Biochemist: The target is an N-acetyltransferase domain-containing protein, with this sequence: MITYEIARSFDIEKIIEVFENSGIIRPTKEKERIKSMFENANLIYFAYNNGELIGLARCVTDFSYCCYLSDLAVKKDYQKQGVGKKLIEKVREHIGEKVSLILLSANSAMNYYPKINFEKADNAFIIKRKL

The starting minibinder is: NSDDESPDDTPDQRRYKRIIRRRLNRATSRFFRVRRLYRSGEMSKEEAKDRVESLLRQLEVAIAQAEGNGMNIAAFLRIEAQMEAFLAQ

Structure prediction before any mutation:
Amino acid sequence: MITYEIARSFDIEKIIEVFENSGIIRPTKEKERIKSMFENANLIYFAYNNGELIGLARCVTDFSYCCYLSDLAVKKDYQKQGVGKKLIEKVREHIGEKVSLILLSANSAMNYYPKINFEKADNAFIIKRKL
Amino acid sequence: NSDDESPDDTPDQRRYKRIIRRRLNRATSRFFRVRRLYRSGEMSKEEAKDRVESLLRQLEVAIAQAEGNGMNIAAFLRIEAQMEAFLAQ
């Protein structure tokens, strides 16, 4: 049974396993950087299958206007089963209708997010991190 | 709330507990300010309820984090109930 919960504590090794298995590109070799990312994000949902961490949504939000979904990662064996959609639904439920949910899609997921009701934003600009 | 620390905590656990404590205290302090401004007539009920709803969402996450890290949450559960009562009026 898959359950979806607000993150209460972090197992960094298991988080790294999810990132690496899922195919999302994150600095998993920099363990202290991963710790900092999760400690300083203030809205995180985890998906579990019988106690195994299989997916996560990590957000930074002010709870008032904007919420940036930085990481949406699901282990490969659980992909295309609605886990990512459910994680997003949990985030949306928590932040409410007055808060925008914003993300940058991987190229491979450009067709996925419109199917779960994201609008494409034509007015976004980025200064990319170099490292 | 300085009694949240354990002598067995690792440096990582101490750091994260301090982050959580700041989140709890921030939400609480901001709620008391909003309630004071509302009671004094400086803030409308509609604006106060909007702000308290946001603070409640913030406090809920911080309480979950605190509970998951063995921190004392009794005072913050009482504040959560006060926020809920405020929203219900």
């Amino acid at each position: 049974m898959i359950t979806y919960e607000i993150a209460r504590s972090f197992d960094i090794e298991k988080i790294i396993e999810v990132f690496e298995n899922s195919g999302i590109i994150r600095p998993t070799k920099e363990k202290e950087r991963i710790k900092s990312m999760f400690e300083n994000a203030n809205l995180i949902y985890f998906a579990y299958n019988n106690g195994e961490l299989i997916g996560l949504a990590r957000c930074v939000t002010d709870f008032s206007y904007c919420c940036y979904l930085s990481d949406l990662a699901v282990k490969k064996d659980y992909q295309k089963q609605g886990v990512g959609k459910k994680l997003i639904e949990k985030v949306r439920e928590h932040i409410g209708e007055k808060v925008s949910l914003i993300l940058l899609s991987a190229n491979s997921a450009m067709n996925y997010y419109p199917k779960i009701n994201f609008e494409k934003a034509d007015n976004a600009f980025i200064i990319k991190r170099k490292l | 709330n300085s009694d949240d620390e354990s002598p067995d905590d690792t440096p990582d656990q101490r750091r994260y507990k301090r982050i959580i404590r700041r989140r709890l205290n921030r939400a609480t302090s901001r709620f008391f300010r909003v309630r004071r401004l509302y009671r004094s007539g400086e803030m409308s009920k509609e604006e106060a309820k909007d702000r308290v709803e946001s603070l409640l969402r913030q406090l809920e996450v911080a309480i979950a984090q605190a509970e998951g890290n063995g921190m004392n949450i009794a005072a913050f559960l009482r504040i959560e109930a006060q926020m809920e009562a405020f929203l219900a009026q």

Structural biologist: Every structure and every effect on binding here is a computational prediction, not a measurement.

Biochemist: Could you tell me whether R23K, E67L and N69Q together weaken the binder?

Structural biologist: Yes, it is predicted to be far weaker. In the parent, meaning the best design so far, binder Arg23 hydrogen-bonds to the backbone of target Glu39 and Ala41 and rests against Asn42. Binder Glu67 forms a salt bridge with target Arg8, whose backbone bonds to binder Asn69. The mutant cannot be placed reliably on the target, and no mutation can be singled out.

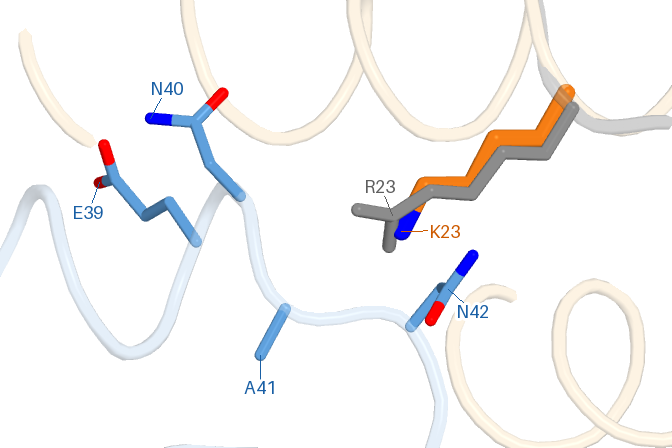
R23K is shown with the old side chain in gray, the new one in orange, and target Glu39, Asn40, Ala41 and Asn42 in blue. Only one of the repeated predictions is pictured each time, with dashes for its possible hydrogen bonds; a bond that most other predictions lack is treated as absent in the text.

Biochemist: True or false: R23N alone would boost affinity.

Structural biologist: False; predicted affinity goes down. Binder Asn23 keeps none of arginine's contacts, and binder Val61 loses touch with target Ile6. Asparagine is probably too short to reach the target backbone from helix 1.

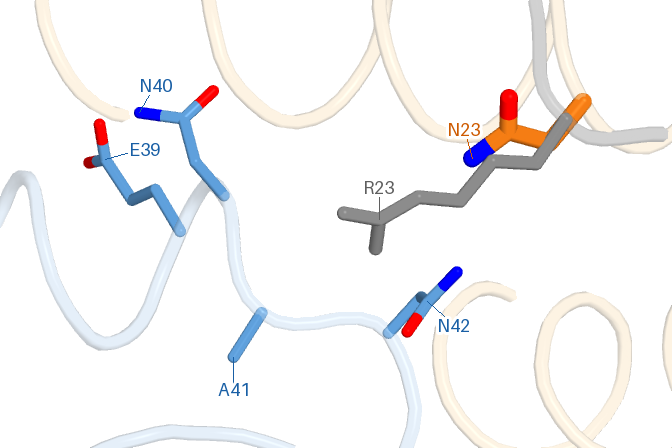
R23N is shown beside target Glu39, Ala41 and Asn42.

Biochemist: Is the variant with R23K, S54D and E67V going to bind worse?

Structural biologist: Yes, far worse in the prediction, with no dependable binding mode. Besides altering Arg23 and Glu67, it replaces binder Ser54, which hydrogen-bonds to target Ser64 and the backbone of Phe63. A charged aspartate may fit poorly there, but this round cannot separate the effects.

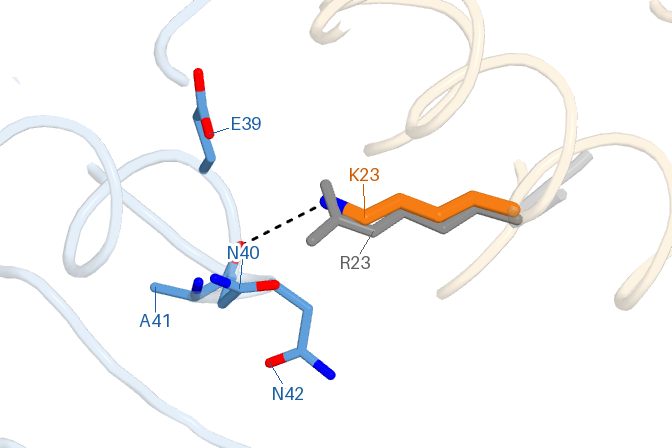
R23K is shown near target Glu39, Ala41 and Asn42.

Biochemist: Summarise what V61A does to binding.

Structural biologist: Enhanced binding is predicted, so this becomes the parent. On binder helix 2, Val61 sits against target Ile6, Phe63 and His94, whereas alanine touches only Phe63. Binder Gln65 gains a hydrogen bond to the backbone of target Asn42, while the bonds from binder Arg23 to target Ala41 and binder Ala64 to target Arg8 disappear. The smaller side chain may let the helix settle differently, though the contacts alone don't explain the gain.

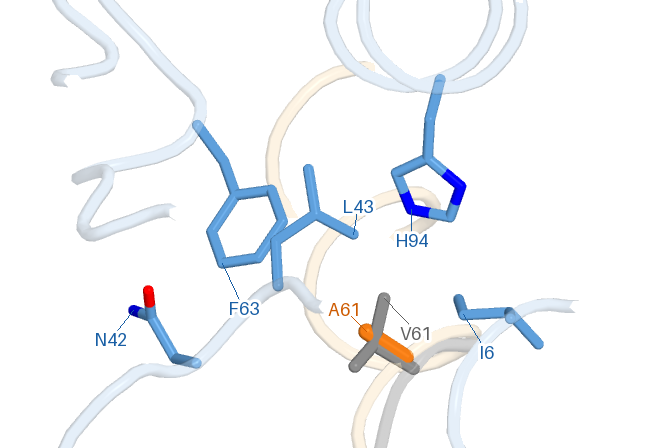
V61A is shown among target Ile6, Asn42, Phe63 and His94.

Biochemist: I wonder whether R57N makes that new parent a weaker binder.

Structural biologist: Not weaker, just about equivalent as modelled, so the parent stays. Binder Asn57 gives up arginine's packing against target Ile95 but keeps the packing and backbone-mediated hydrogen bonds with His94. Those apparently need no long, charged side chain.

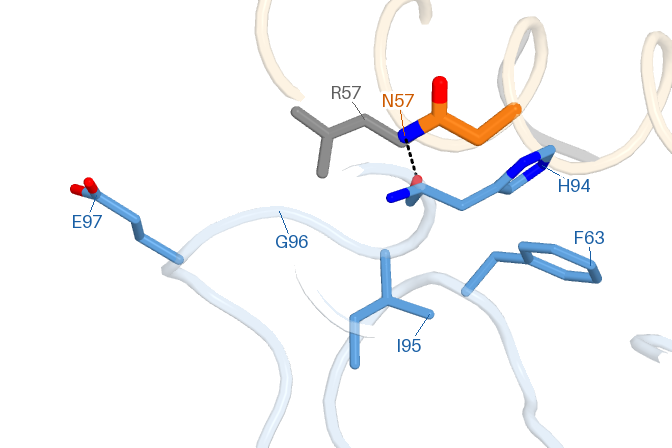
R57N is shown with target Phe63, His94 and Ile95.

Biochemist: True or false: combining R15V, R23Q and D50A would raise affinity.

Structural biologist: False; computed affinity falls sharply, and no trustworthy complex emerges. In the parent, binder Arg15 pairs with target Glu39, and binder Asp50 with target Lys98. Valine and alanine cannot form those salt bridges, and glutamine may not reproduce Arg23's hold on the target backbone. Any of these could contribute.

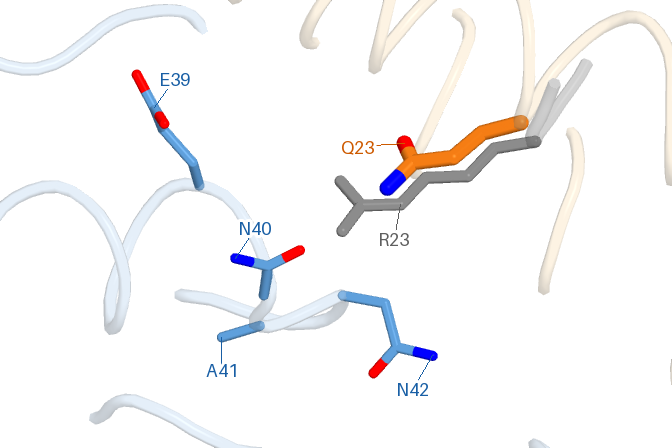
R23Q is shown beside target Glu39, Ala41 and Asn42.

Biochemist: Will R23A with D50Q and R57E bind worse?

Structural biologist: Yes, much worse by prediction, and its placement is uncertain. Binder Ala23 has no side chain able to bond to target Glu39, Gln50 lacks the charge that pairs with target Lys98, and Glu57 reverses the charge beside target His94. Their separate costs are unknown.

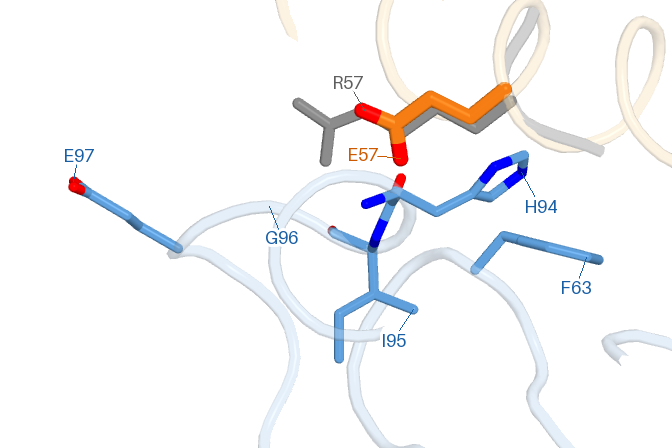
R57E is shown near target His94, Ile95 and Glu97.

Biochemist: Sum up the consequence of Q58M.

Structural biologist: Stronger predicted binding, and it joins V61A in the parent. Glutamine and methionine at this helix 2 position both lie against target Phe63. Methionine trades a polar amide for a flexible, nonpolar thioether, plausibly a better partner for an aromatic ring.

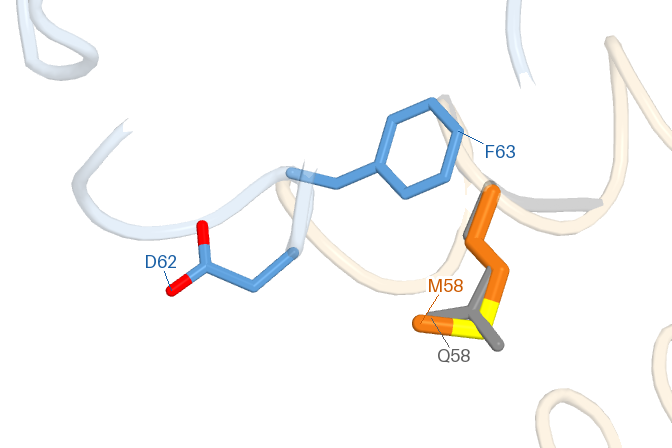
Q58M is shown with target Asp62 and Phe63.

Biochemist: Might M58F make the binder weaker?

Structural biologist: Yes, it is expected to be weaker. Binder Phe58 still meets target Phe63, but binder Ala61 loses that ring, and binder Gln65 loses its bond to target Asn42. Being nonpolar seems insufficient: a rigid ring may disturb the fit where methionine can adapt.

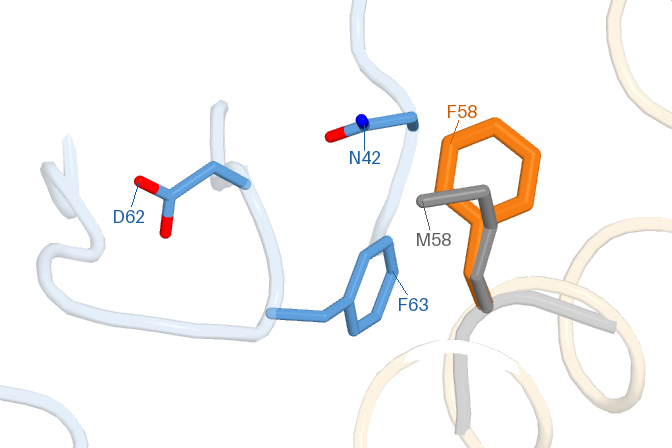
M58F is shown with target Asn42, Asp62 and Phe63.

Biochemist: True or false: Y16M, D50S and R57N together would improve affinity.

Structural biologist: False; predicted affinity stays about level, and the parent is kept. Binder Met16 covers target Phe10 and Glu39 as tyrosine does, and binder Asn57 still holds target His94. Binder Ser50 hydrogen-bonds to target Lys98, while binder Glu53 takes over the salt bridge, which may cushion the loss of aspartate.

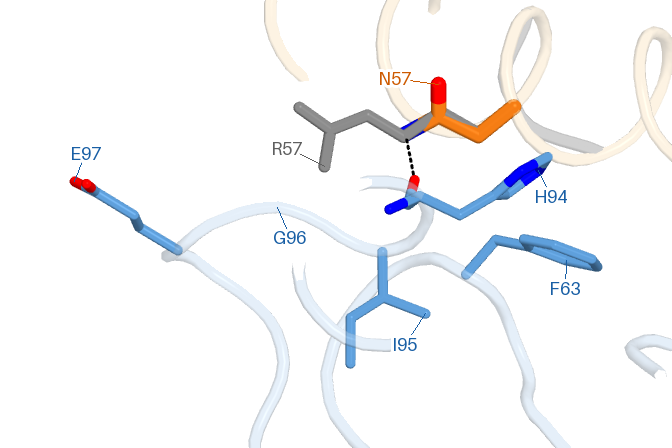
R57N is shown beside target Phe63, His94 and Ile95.

Biochemist: Is the A74K variant going to bind worse?

Structural biologist: No, about equally in the model, so it isn't carried forward. Position 74 lies on binder helix 3, where neither alanine nor lysine makes a lasting contact with the target.

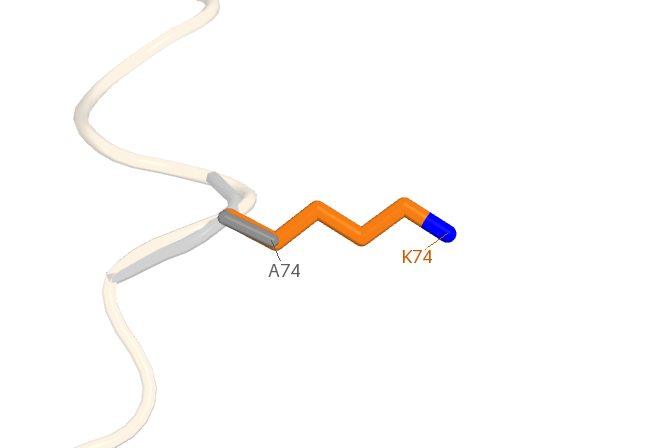
A74K is shown with no target residue close enough to draw.

Biochemist: Summarise the effect of D50E, E60R and E67K.

Structural biologist: Greatly reduced binding is predicted. Binder Glu50 keeps the salt bridge to target Lys98, and binder position 60 only grazes target His94 either way. Binder Lys67, however, loses glutamate's packing and salt bridge with target Arg8. Putting a positive charge near that arginine is a plausible cause, though it isn't isolated here.

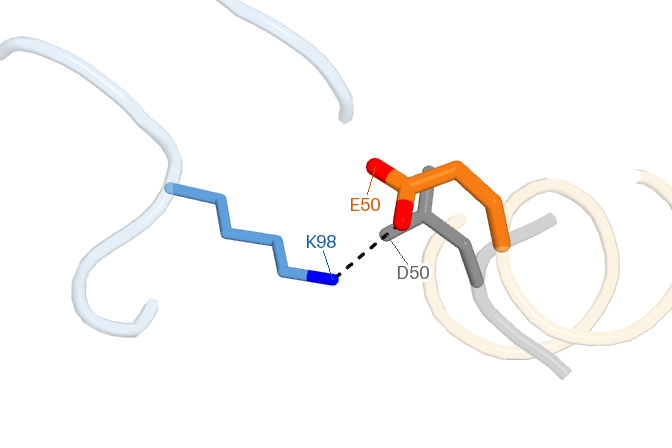
D50E is shown with target Lys98.

Biochemist: Can you tell me if Y16W weakens binding?

Structural biologist: Yes, the modelled binding is far weaker. On helix 1, binder Tyr16 lies against target Phe10 and Glu39. Tryptophan keeps Phe10 and adds a hydrogen bond to the backbone of target Arg8, but leaves Glu39, and binder Gln65 lets go of target Asn42. The indole may be too bulky for a site that accepts tyrosine or methionine.

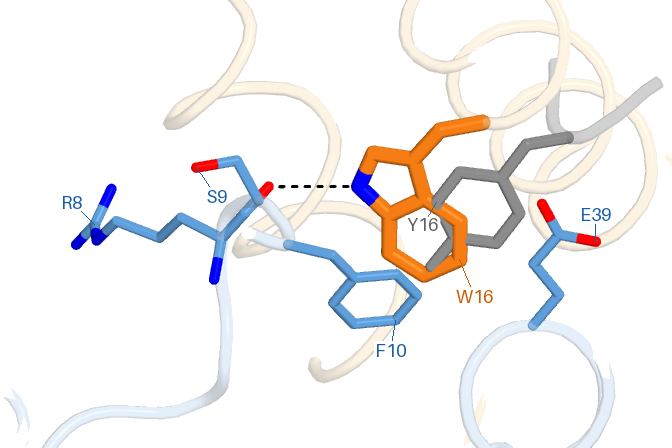
Y16W is shown among target Arg8, Phe10 and Glu39.

Biochemist: True or false: R57N alone would boost affinity now that the parent has Met58.

Structural biologist: False; computed affinity is about unchanged, and Arg57 stays. Asparagine loses target Ile95, and binder Ala61 slips off target Phe63, but the packing and hydrogen bonds with target His94 persist, which seems to suffice.

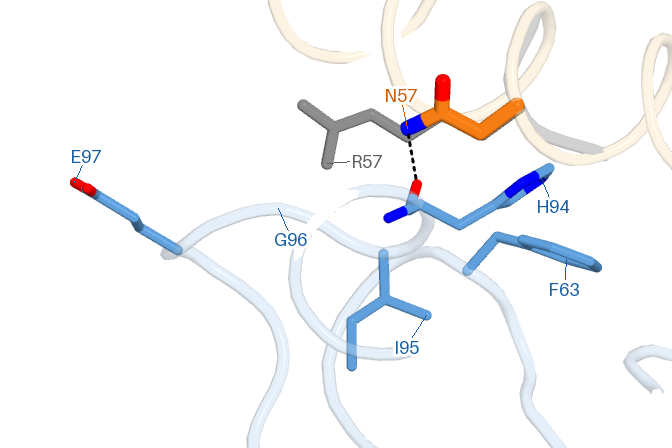
R57N is shown near target Phe63, His94 and Ile95.

Biochemist: Will the A64E variant bind worse?

Structural biologist: Yes, it is predicted to. Binder Ala64 on helix 2 only brushes target Ile6, Ala7 and Arg8. Glutamate adds packing against Ile6 and a salt bridge to Arg8, so the contacts don't explain the decline. Perhaps partly burying a carboxylate costs more than the pairing returns.

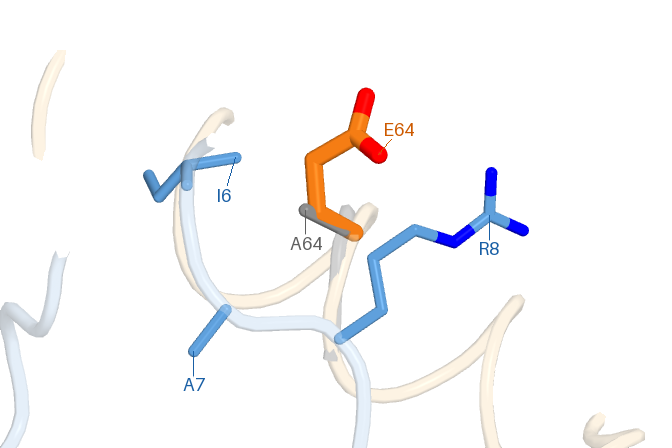
A64E is shown beside target Ile6, Ala7 and Arg8.

Biochemist: In brief, what is the consequence of I19N?

Structural biologist: Sharply reduced predicted binding. Binder Ile19 hardly contacts target Glu39 and Asn40, and asparagine makes no stable contact. Yet binder Arg15 and Arg23 both lose their bonds to target Glu39, and binder Gln65 its bond to target Asn42. I infer that isoleucine helps position helix 1 and its arginines.

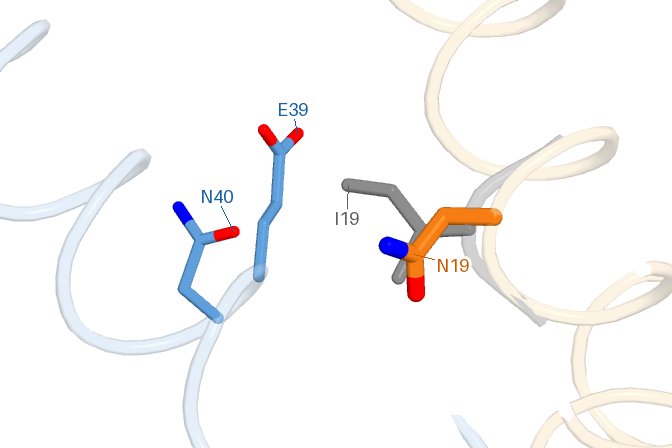
I19N is shown with target Glu39 and Asn40.

Biochemist: I wonder whether Y16M, Q65L and I73T make a weaker binder.

Structural biologist: Not weaker; predicted to be stronger, in fact, and all three enter the parent. Binder Leu65 trades glutamine's hydrogen bond to target Asn42 for packing against target Ala7, Arg8 and Phe10. Binder Met16 keeps tyrosine's partners, and loop position 73 has no steady target contact before or after. Binder Arg23 also regains target Ala41, while binder Ala61 leaves target Phe63. Leucine's nonpolar packing is an appealing explanation, but the credit belongs to the set.

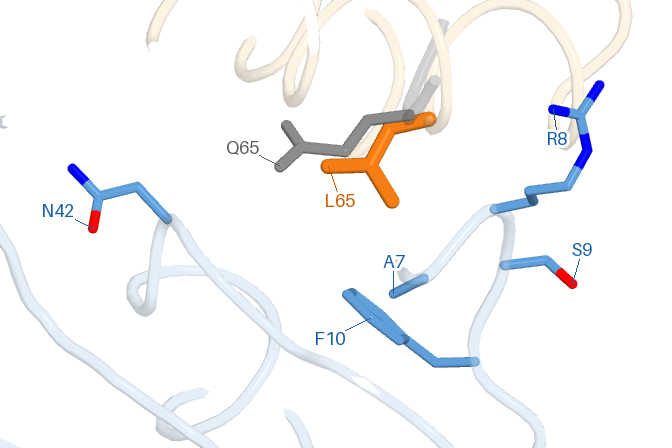
Q65L is shown among target Ala7, Arg8, Phe10 and Asn42.

Biochemist: True or false: R57N would raise this parent's affinity.

Structural biologist: False; expected affinity stays roughly level, so arginine remains. Binder Asn57 keeps target His94, adds a bond to its backbone and touches target Phe63, while binder Asp12 stops packing against target Lys35. Either side chain appears to serve.

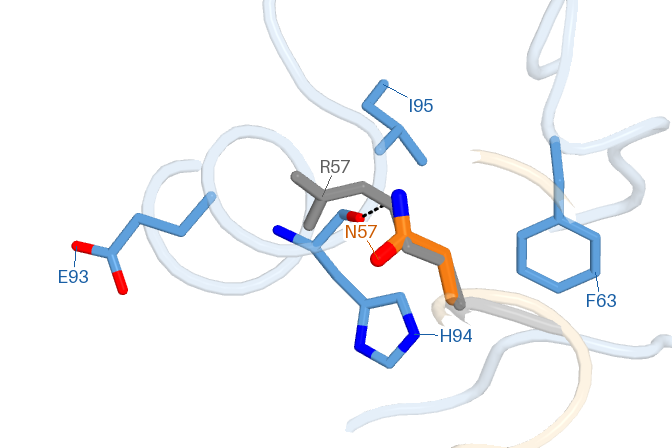
R57N is shown with target Phe63, Glu93, His94 and Ile95.

Biochemist: Which design comes out best overall?

Structural biologist: The one carrying Y16M, Q58M, V61A, Q65L and I73T. It is predicted to bind far better than the start, with a confidently modelled interface. Its sequence is: NSDDESPDDTPDQRRMKRIIRRRLNRATSRFFRVRRLYRSGEMSKEEAKDRVESLLRMLEAAIALAEGNGMNTAAFLRIEAQMEAFLAQ

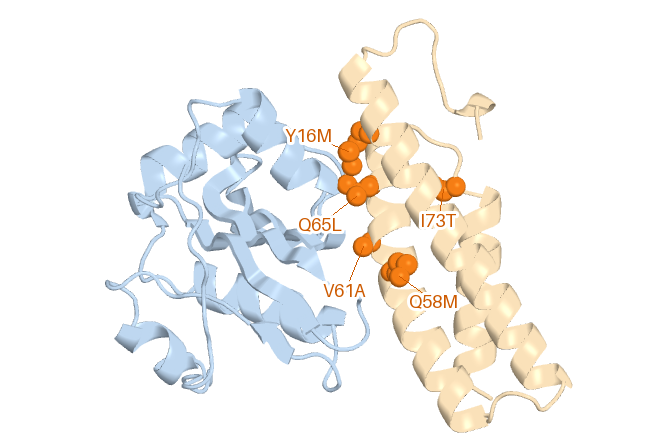
The whole complex is shown with the target in pale blue, the binder in pale orange, and side chains that differ from the start as orange spheres.

Biochemist: So what does this target want from a binder?

Structural biologist: The predictions favor moderately sized nonpolar side chains against its loop phenylalanines: binder Met58 on target Phe63, and binder Leu65, seen only in combination, with methionine or tyrosine at 16 on target Phe10. They also favor alanine at binder positions 61 and 64, and Ile19 despite its slight direct contact.

Around that packing, the favored designs keep a polar network. Binder Arg23 reaches the target backbone at Glu39 and Ala41, binder Ser54 bonds to target Phe63 and Ser64, and binder Asn69 to the backbone of target Arg8. Binder Asp12, Arg15, Asp50 and Glu67 pair with target Lys35, Glu39, Lys98 and Arg8 respectively, though none of these bridges is tested alone. Binder position 57 can meet target His94 with arginine or asparagine.

The predictions disfavor tryptophan at binder position 16, phenylalanine at 58, asparagine at 19 or 23, and glutamate at 64. Every combination replacing Arg23 or Glu67 also fares far worse, so both are safest kept.